Researcher: A tryptophan in a target loop stands out at this site, beside a helix bearing leucines, glutamines and charged residues. The target is an M67 family metallopeptidase from a Chloroflexota bacterium, possibly just one domain: MTLRVPAPVMDRMREHLEAGYPQEACGALIGSAEDAVYRVTDFRPMRNTITDRPRDRYALDPLEQLQVQKDAEARGLEIIGFAHSHPDHPPVPSRFDADHAWTFYSYVVAAVDKGRLREARAWRLNERQSFDEEPLVVLPPPPAGAGPGGD

The starting binder is a nanobody, numbered sequentially along its chain: QVQLQESGGGLVQPGGSLRLSCAASGRISRNFVLGWFRQAPGKGREFVASISWSGGSTDYTDSVKGRFTISRDNAKNTMYLQMNNLKPEDTATYYCARRPPFLPRDIPELYDHWGQGTQVTVSS

A model of the two together, with the target as the first chain:
């Protein structure tokens, strides 16, 4: 299994995950899932609703999740994964992450050390309810070109 | 678009059985939960049962446990509700509905697609 993320999408993910420091930030990966390759098209920032332990955990609002799903389906896409940050901790899923995961999705865990994203890794829940790492491939941006009103 | 179509409703005597079907069509995410709700006249929609498509996990409201069995046929993209030992209080319109797997089971507003319903009537 491989997760492919365009560089502009990775940049938007980094910005959101860094902006949440020192708390866990989270969002949805929007794209298409084909056999062994998940192709991210967009990153949707989402609000972390955890109030008691926000440095160690995240949770998503159910109505926001439903709206994100509906928006993706209107574009012919779907939620294929989630991303969240580990402020000042390794990019490895916690037990809490494993207990709240599903086998279909790709899970990006990003180490955000002192407000800067240092490393991100992608994971999948296996049949034993533990995470296996999968390749996270950042695709280069398309060749540069100025837009019609560009700089 | 996703479309859901119920079938298999009808009139049955108390103690009888029916099997409902919910066929899903259109572009189907492989990772969704399909569920049954029912609505008696003058009442709100009530959760009955659900099954996760990808994991085979099942869930039932207490009043149907031991009498109803939910199942799936992935090749036909169809979910079934086997209803045994039917009682007059099971009389309702039964709706098939879909939600993402990480949302609560019993909140109708969190289901994003609904069928048109099939009538089940249990009377002597």
């Amino acid at each position: 299994m491989t997760l492919r993320v365009p560089a502009p999408v990775m940049d938007r993910m980094r910005e959101h995950l860094e902006a949440g420091y020192p708390q866990e930030a989270c969002g949805a990966l929007i794209g298409s899932a084909e056999d062994a390759v998940y192709r991210v098209t967009d990153f949707r920032p989402m609000r972390n609703t955890i109030t008691d332990r926000p440095r160690d955990r995240y949770a998503l609002d159910p109505l926001e999740q439903l709206q994100v799903q509906k928006d993706a389906e209107a574009r012919g896409l779907e939620i294929i994964g989630f991303a969240h940050s580990h402020p000042d901790h390794p990019p490895v899923p916690s037990r809490f992450d494993a207990d709240h995961a599903w086998t279909f999705y790709s899970y990006v865990v990003a180490a955000v050390d002192k407000g800067r994203l240092r490393e991100a890794r992608a994971w999948r829940l296996n049949e034993r309810q533990s995470f296996d790492e999968e390749p996270l491939v950042v695709l280069p941006p398309p060749p540069a070109g100025a837009g019609p009103g560009g700089d | 678009q996703v479309q859901l179509q119920e079938s298999g409703g009808g009139l049955v005597q108390p103690g009888g059985s029916l099997r409902l079907s919910c066929a899903a069509s259109g572009r189907i995410s492989r990772n969704f939960v399909l569920g049954w709700f029912r609505q008696a006249p003058g009442k709100g929609r009530e959760f009955v049962a659900s099954i996760s498509w990808s994991g085979g996990s099942t869930d039932y409201t207490d009043s149907v446990k031991g009498r109803f069995t939910i199942s799936r046929d992935n090749a036909k993209n169809t979910m079934y509700l086997q209803m045994n030992n039917l009682k007059p209080e099971d009389t309702a319109t039964y709706y098939c509905a879909r939600r993402p797997p990480f949302l609560p089971r019993d909140i109708p507003e969190l289901y994003d697609h609904w069928g048109q319903g099939t009538q089940v009537t249990v009377s002597s």

Modeller: The nanobody meets that site through CDR1 and CDR3. Every structure here is computed, and each verdict on binding is a prediction from the modelled interface, not a measurement. Each step mutates the incumbent, the best design so far.

Researcher: The binder's Asp112, in CDR3, lies against the target's Leu66 and near its Glu73. What does Asp112Tyr do?

Modeller: It is predicted to improve binding greatly, and becomes the incumbent. Tyrosine rests on the target's Leu66, Lys70 and Glu73, and hydrogen-bonds to Glu73. It probably both removes repulsion between acids and covers more helix.

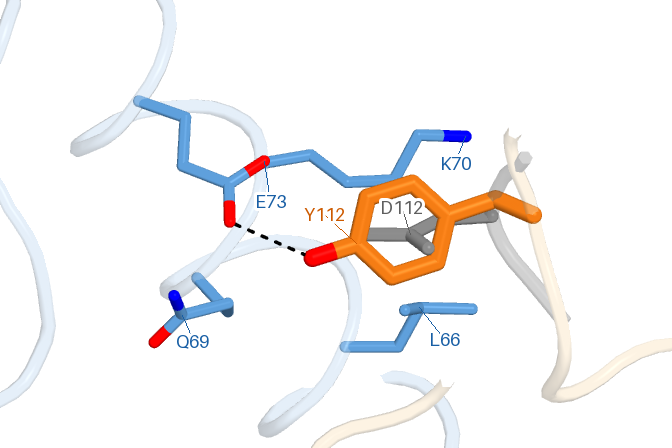
Asp112Tyr beside Leu66, Gln69, Lys70 and Glu73, with the old side chain gray, the new one orange and target residues blue. Each close-up shows one of several predicted models, with close polar atoms joined by dashes; the text counts only contacts that most of the models share.

Researcher: And Pro100Leu, in CDR3, where proline touches the target's Gln69?

Modeller: Predicted binding is about unchanged, so the incumbent stays. Leucine keeps that contact, though neighbouring binder residues lose theirs with the target's Ile79 and Leu66. Either nonpolar side chain seems acceptable.

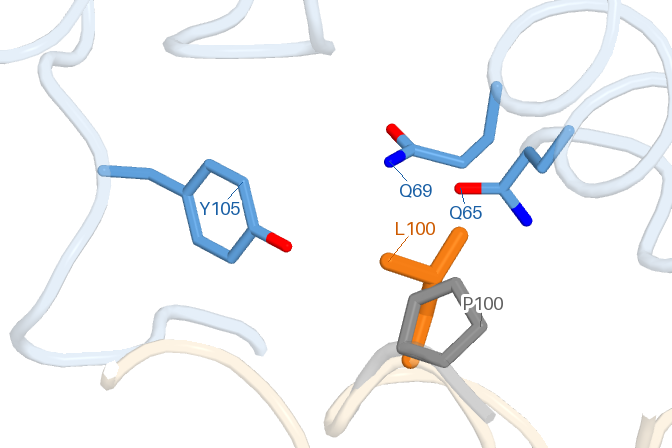
Pro100Leu with the target's Gln65, Gln69 and Tyr105.

Researcher: Leu110, also in CDR3, sits on the target's Pro62 and Leu63. How does Leu110Phe fare?

Modeller: It is predicted to impair binding severely. Phenylalanine touches the same residues, so the contacts don't explain the loss. The rigid ring may fit less well.

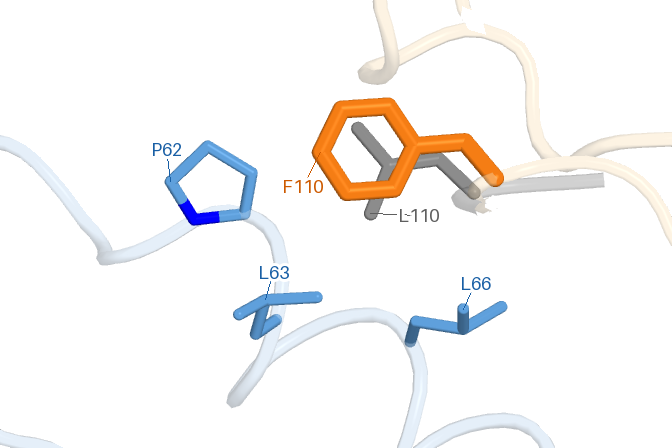
Leu110Phe with the target's Pro62, Leu63 and Leu66.

Researcher: In CDR1, Phe32 leans on the target's Gln69. What about Phe32Leu?

Modeller: That is predicted to impair binding. Leucine makes no lasting target contact, and losing Gln69 may matter in this version of the binder.

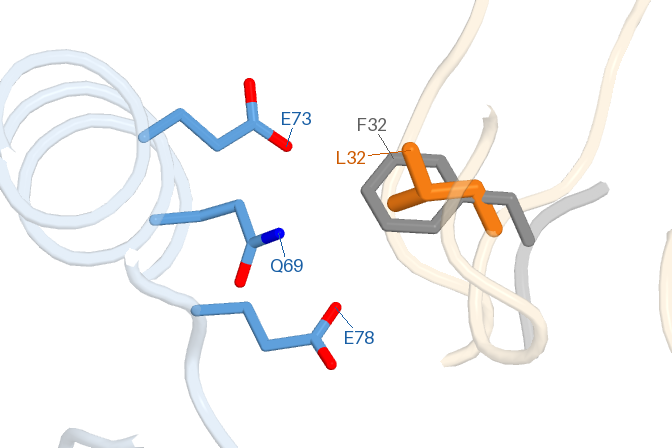
Phe32Leu with the target's Gln69, Glu73 and Glu78.

Researcher: This step combines Ser29Lys, Phe32Tyr and Leu110Phe. The old residues respectively hydrogen-bond to the target's Glu78, touch Gln69, and cover Pro62 and Leu63.

Modeller: Together they are predicted to impair binding sharply. Lys29 forms a salt bridge with Glu78, Tyr32 hydrogen-bonds to Gln69 and Glu73, and Phe110 adds the target's Leu66. However, the binder's Arg98 loses its salt bridge to Glu73, and its Asn31 trades a hydrogen bond with Tyr105 for one with Glu78. Leu110Phe, costly alone, could account for the drop.

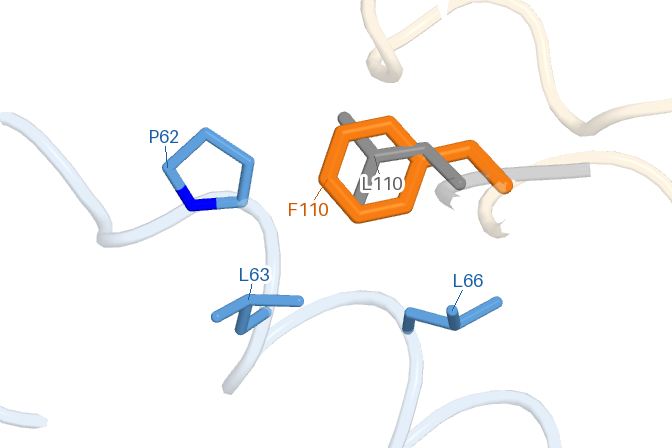
Leu110Phe, one of this step's mutations, with the target's Pro62, Leu63 and Leu66.

Researcher: What of Arg30Tyr, Pro101Lys and Phe102Leu together? Arg30 touches the target's Phe104. Pro101 contacts its Trp102 and Tyr105, with a backbone hydrogen bond to that tryptophan. The binder's Phe102 nestles among Gln65, Ile79, Phe82, Trp102 and Tyr105.

Modeller: A large impairment of binding is predicted. Tyr30 has no stable partner, Lys101 keeps only packing against Trp102, and Leu102 retains just Trp102 and Tyr105. Thinner coverage of the target's aromatic loop is a plausible cause, but no single mutation can be blamed.

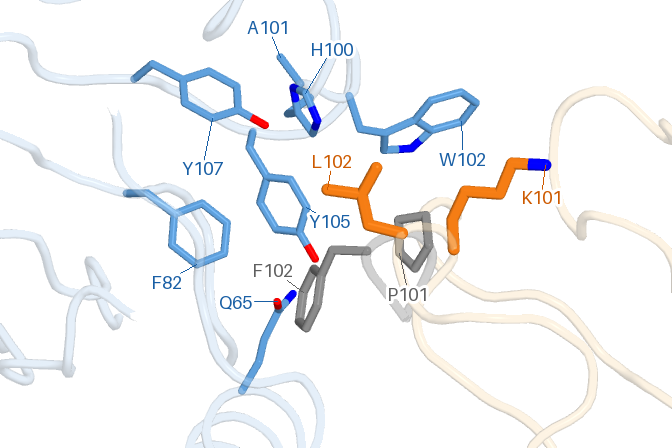
Phe102Leu and Pro101Lys amid target residues including Phe82, Trp102 and Tyr105.

Researcher: Does Ser29Thr matter, given that this CDR1 serine hydrogen-bonds to the target's Glu78?

Modeller: It is predicted to leave binding much the same, and serine stays. Threonine rests against Glu78 without the hydrogen bond, suggesting that bond is dispensable.

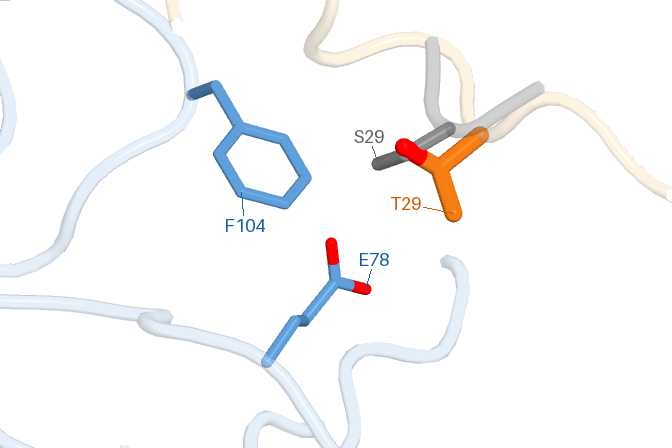
Ser29Thr with the target's Glu78 and Phe104.

Researcher: Take Phe102Val, where the CDR3 ring reaches the target's Gln65, Ile79, Phe82, Trp102 and Tyr105.

Modeller: The mutation is predicted to impair binding. Valine keeps only Trp102, and is probably too short for this largely hydrophobic hollow.

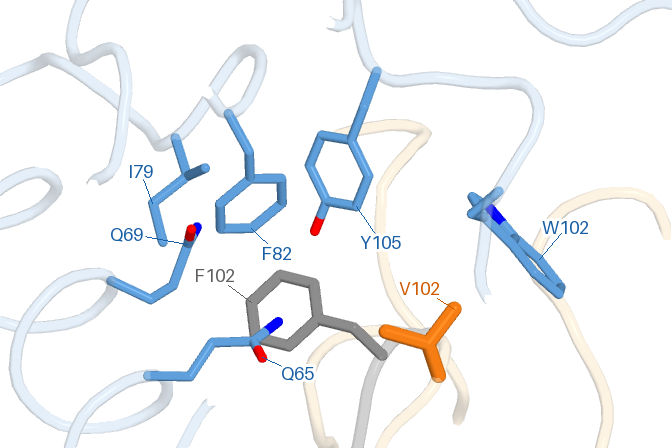
Phe102Val amid target residues including Ile79, Phe82, Trp102 and Tyr105.

Researcher: Next door, Leu103 spans the target's Pro62, Gln65 and Leu66. And Leu103Val?

Modeller: Shortening it is predicted to impair binding. Valine reaches only Pro62. The binder's Pro100 picks up Leu66, apparently without making up for the lost reach.

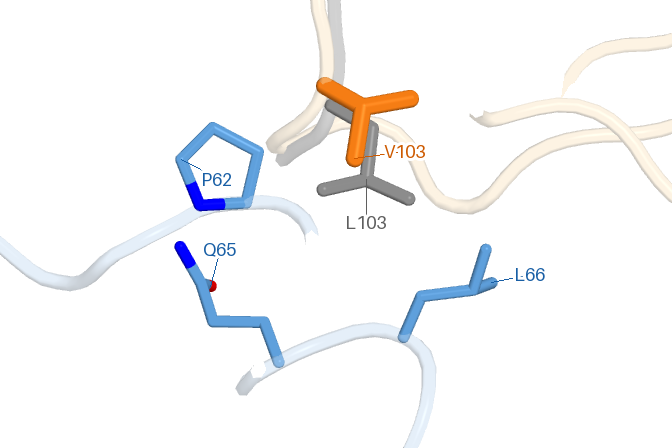
Leu103Val with the target's Pro62, Gln65 and Leu66.

Researcher: Tyr112 lies along the target's Leu66, Lys70 and Glu73, hydrogen-bonding to the last. What happens with Tyr112Gln?

Modeller: Here the change is predicted to impair binding. Glutamine preserves the hydrogen bond and touches Leu66 and Lys70, but no longer packs against Glu73. The ring's broad surface therefore seems to count.

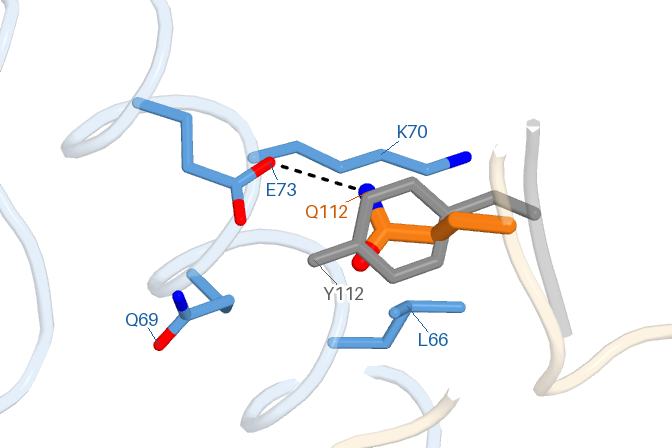
Tyr112Gln with the target's Leu66, Gln69, Lys70 and Glu73.

Researcher: How about Pro100Thr, replacing the proline against the target's Gln69?

Modeller: It is predicted to impair binding badly, although threonine still touches Gln69. The contacts offer no explanation. Since leucine is tolerated, polarity or branching near the backbone is a likelier problem than losing proline.

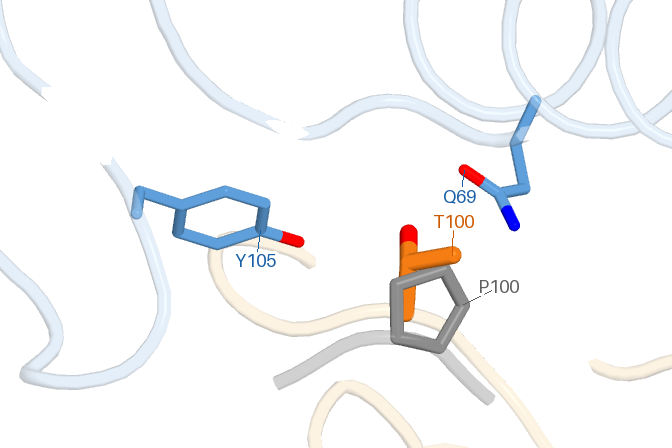
Pro100Thr with the target's Gln69 and Tyr105.

Researcher: Now Val33Ile, Pro100Leu and Phe102Leu come together. Val33, in CDR1, has no consistent target contact, Pro100 touches the target's Gln69, and Phe102 occupies the hollow by its Trp102.

Modeller: The trio is predicted to improve binding, and all three enter the incumbent. Ile33 and the binder's Ser52, in CDR2, now meet the target's Trp102. Leu100 touches Gln65 and Gln69, while Leu102 lies on Ala101 and Trp102. The binder's Phe32 leaves Gln69, and its Leu103 leaves Leu66. Surrounding the tryptophan may outweigh those losses, though the credit belongs to the combination.

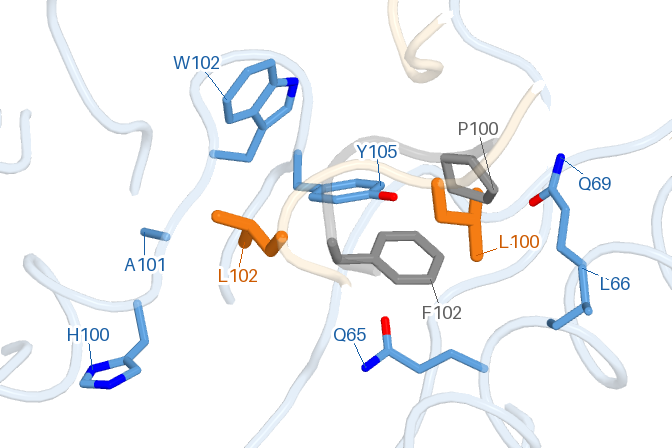
Phe102Leu and Pro100Leu with target residues including Gln65, Gln69, Ala101 and Trp102.

Researcher: Consider Asn31Met, Leu100Ser and Leu110Trp. Asn31, in CDR1, contacts the target's Phe104 and Tyr105, Leu100 its Gln65 and Gln69, and Leu110 its Pro62 and Leu63.

Modeller: These are predicted to impair binding heavily. The binder's placement becomes too uncertain to read contacts. A polar residue at 100 and a ring at 110 echo earlier losses, but their shares are unknown.

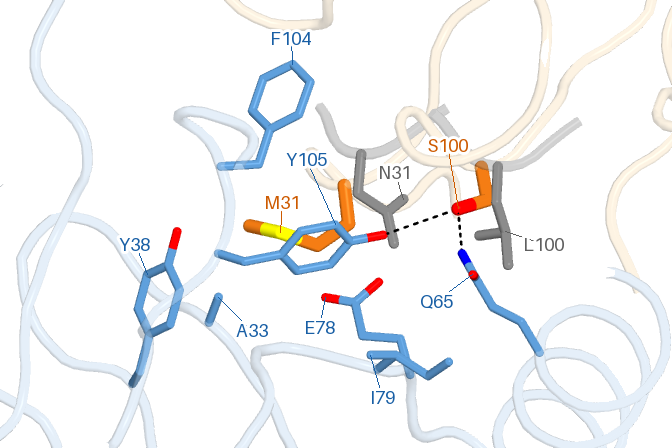
Asn31Met and Leu100Ser with target residues including Gln65, Glu78, Phe104 and Tyr105.

Researcher: The binder's Phe32 now has no regular target partner. What does Phe32Asp bring?

Modeller: It is predicted to improve binding, and joins the incumbent. Aspartate has no steady partner either, but the binder's Asn31 gains a hydrogen bond to the target's Trp102. The effect may be indirect, through the shape of CDR1. Unlike the earlier leucine, this replacement has no Gln69 contact to forfeit.

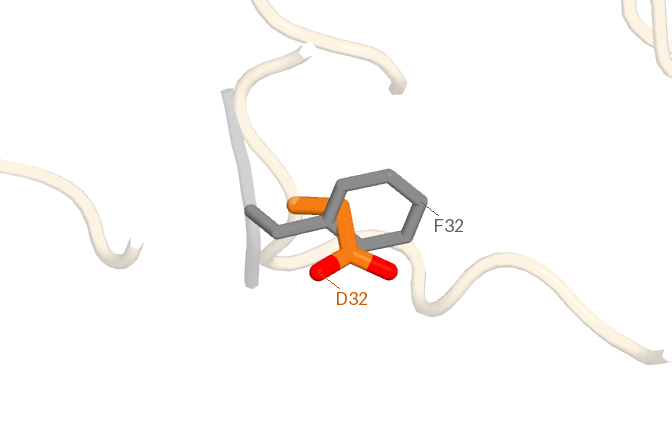
Phe32Asp, with no target residue near enough to be drawn.

Researcher: And Leu100Glu, where leucine rests on the target's Gln65 and Gln69?

Modeller: A steep impairment of binding is predicted. Glutamate hydrogen-bonds to the target's Gln69 and Tyr105, but brings negative charge close to Glu73. Repulsion and the cost of burying a polar group probably outweigh those bonds.

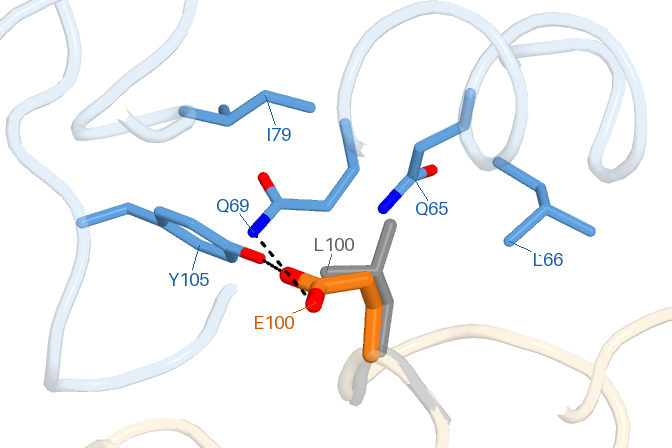
Leu100Glu with target residues including Gln65, Gln69 and Tyr105.

Researcher: This step joins Arg27Gln, Leu100Thr and Leu103Lys. Arg27, in CDR1, only grazes the target's Glu78, Leu100 touches its Gln65 and Gln69, and Leu103 its Pro62.

Modeller: The set is predicted to impair binding greatly, and no reliable arrangement of the complex emerges. Threonine at 100 is a suspect from its earlier showing, though the others may contribute.

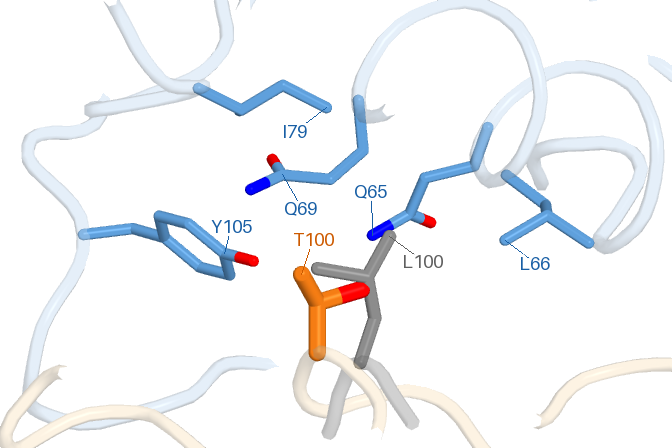
Leu100Thr, one of this step's mutations, with target residues including Gln65, Leu66 and Gln69.

Researcher: Arg98, in CDR3, forms a salt bridge with the target's Glu73. What follows from Arg98Tyr?

Modeller: The swap is predicted to impair binding. Tyr98 finds no lasting contact. The binder's His113 gains a hydrogen bond to Glu73, but its Tyr112 shifts its packing from Lys70 and Glu73 to Gln69, and its Asn31 loses the bond to Trp102. Arginine probably both pairs the charge and steadies nearby contacts.

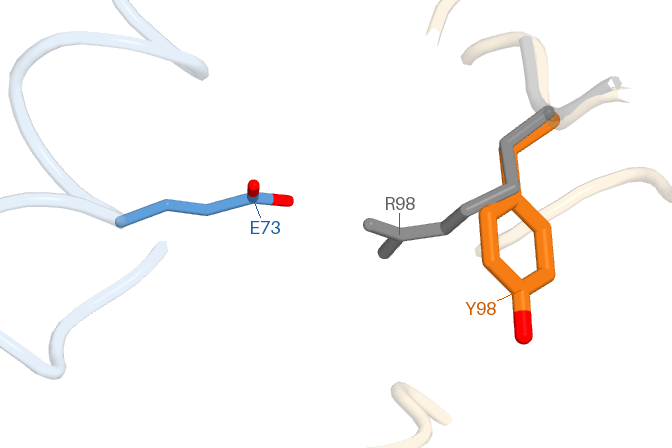
Arg98Tyr with the target's Glu73.

Researcher: What about Tyr112Ser, replacing the ring that covers the target's Leu66 and Lys70 and hydrogen-bonds to Glu73?

Modeller: Serine is predicted to impair binding. It merely brushes the target's Leu66 and Gln69, apparently too small to supply the packing or the hydrogen bond.

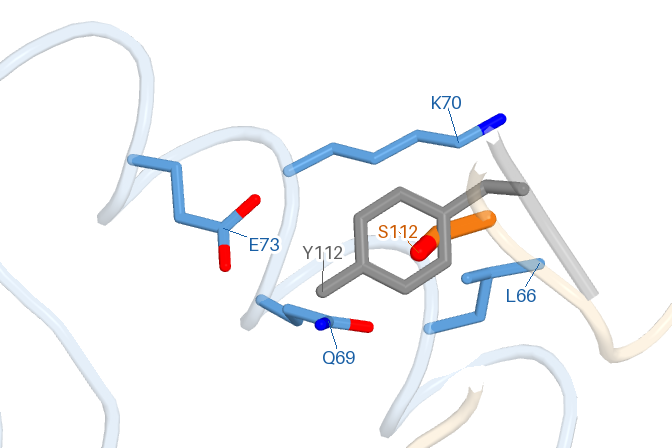
Tyr112Ser with the target's Leu66, Gln69, Lys70 and Glu73.

Researcher: Which design comes out best overall?

Modeller: The one carrying Phe32Asp, Val33Ile, Pro100Leu, Phe102Leu and Asp112Tyr. It is predicted to bind far better than the start, with a confidently modelled interface: QVQLQESGGGLVQPGGSLRLSCAASGRISRNDILGWFRQAPGKGREFVASISWSGGSTDYTDSVKGRFTISRDNAKNTMYLQMNNLKPEDTATYYCARRLPLLPRDIPELYYHWGQGTQVTVSS

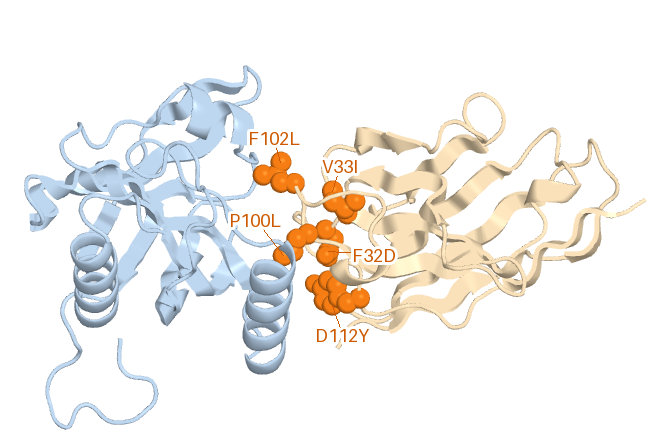
The whole final complex, with the target pale blue, the binder pale orange and side chains that differ from the start as orange spheres.

Researcher: So what does this target want from a binder?

Modeller: Along the target's helix, the predictions favor tyrosine at binder position 112, covering Leu66 and Lys70 and bonding to Glu73, with arginine at 98 pairing that glutamate. They favor nonpolar leucine or proline at 100, against the target's Gln69, and leucines at 103 and 110, around its Pro62.

At the target's aromatic loop, they favor enclosing Trp102 with the binder's Ile33, Ser52, Pro101 and Leu102, while its Asn31 hydrogen-bonds to Trp102 and Tyr105. Leucine at 102 has support only alongside Ile33 and Leu100, and aspartate at 32 seems to help indirectly in that setting. Position 29 accepts serine or threonine.

The predictions argue against acids near the target's Glu73, polar residues at binder position 100, an aromatic ring at 110, valine at 102 or 103, and smaller side chains at 112. Extra hydrogen bonds or salt bridges are no assurance of better predicted binding when they displace existing contacts or bring like charges together.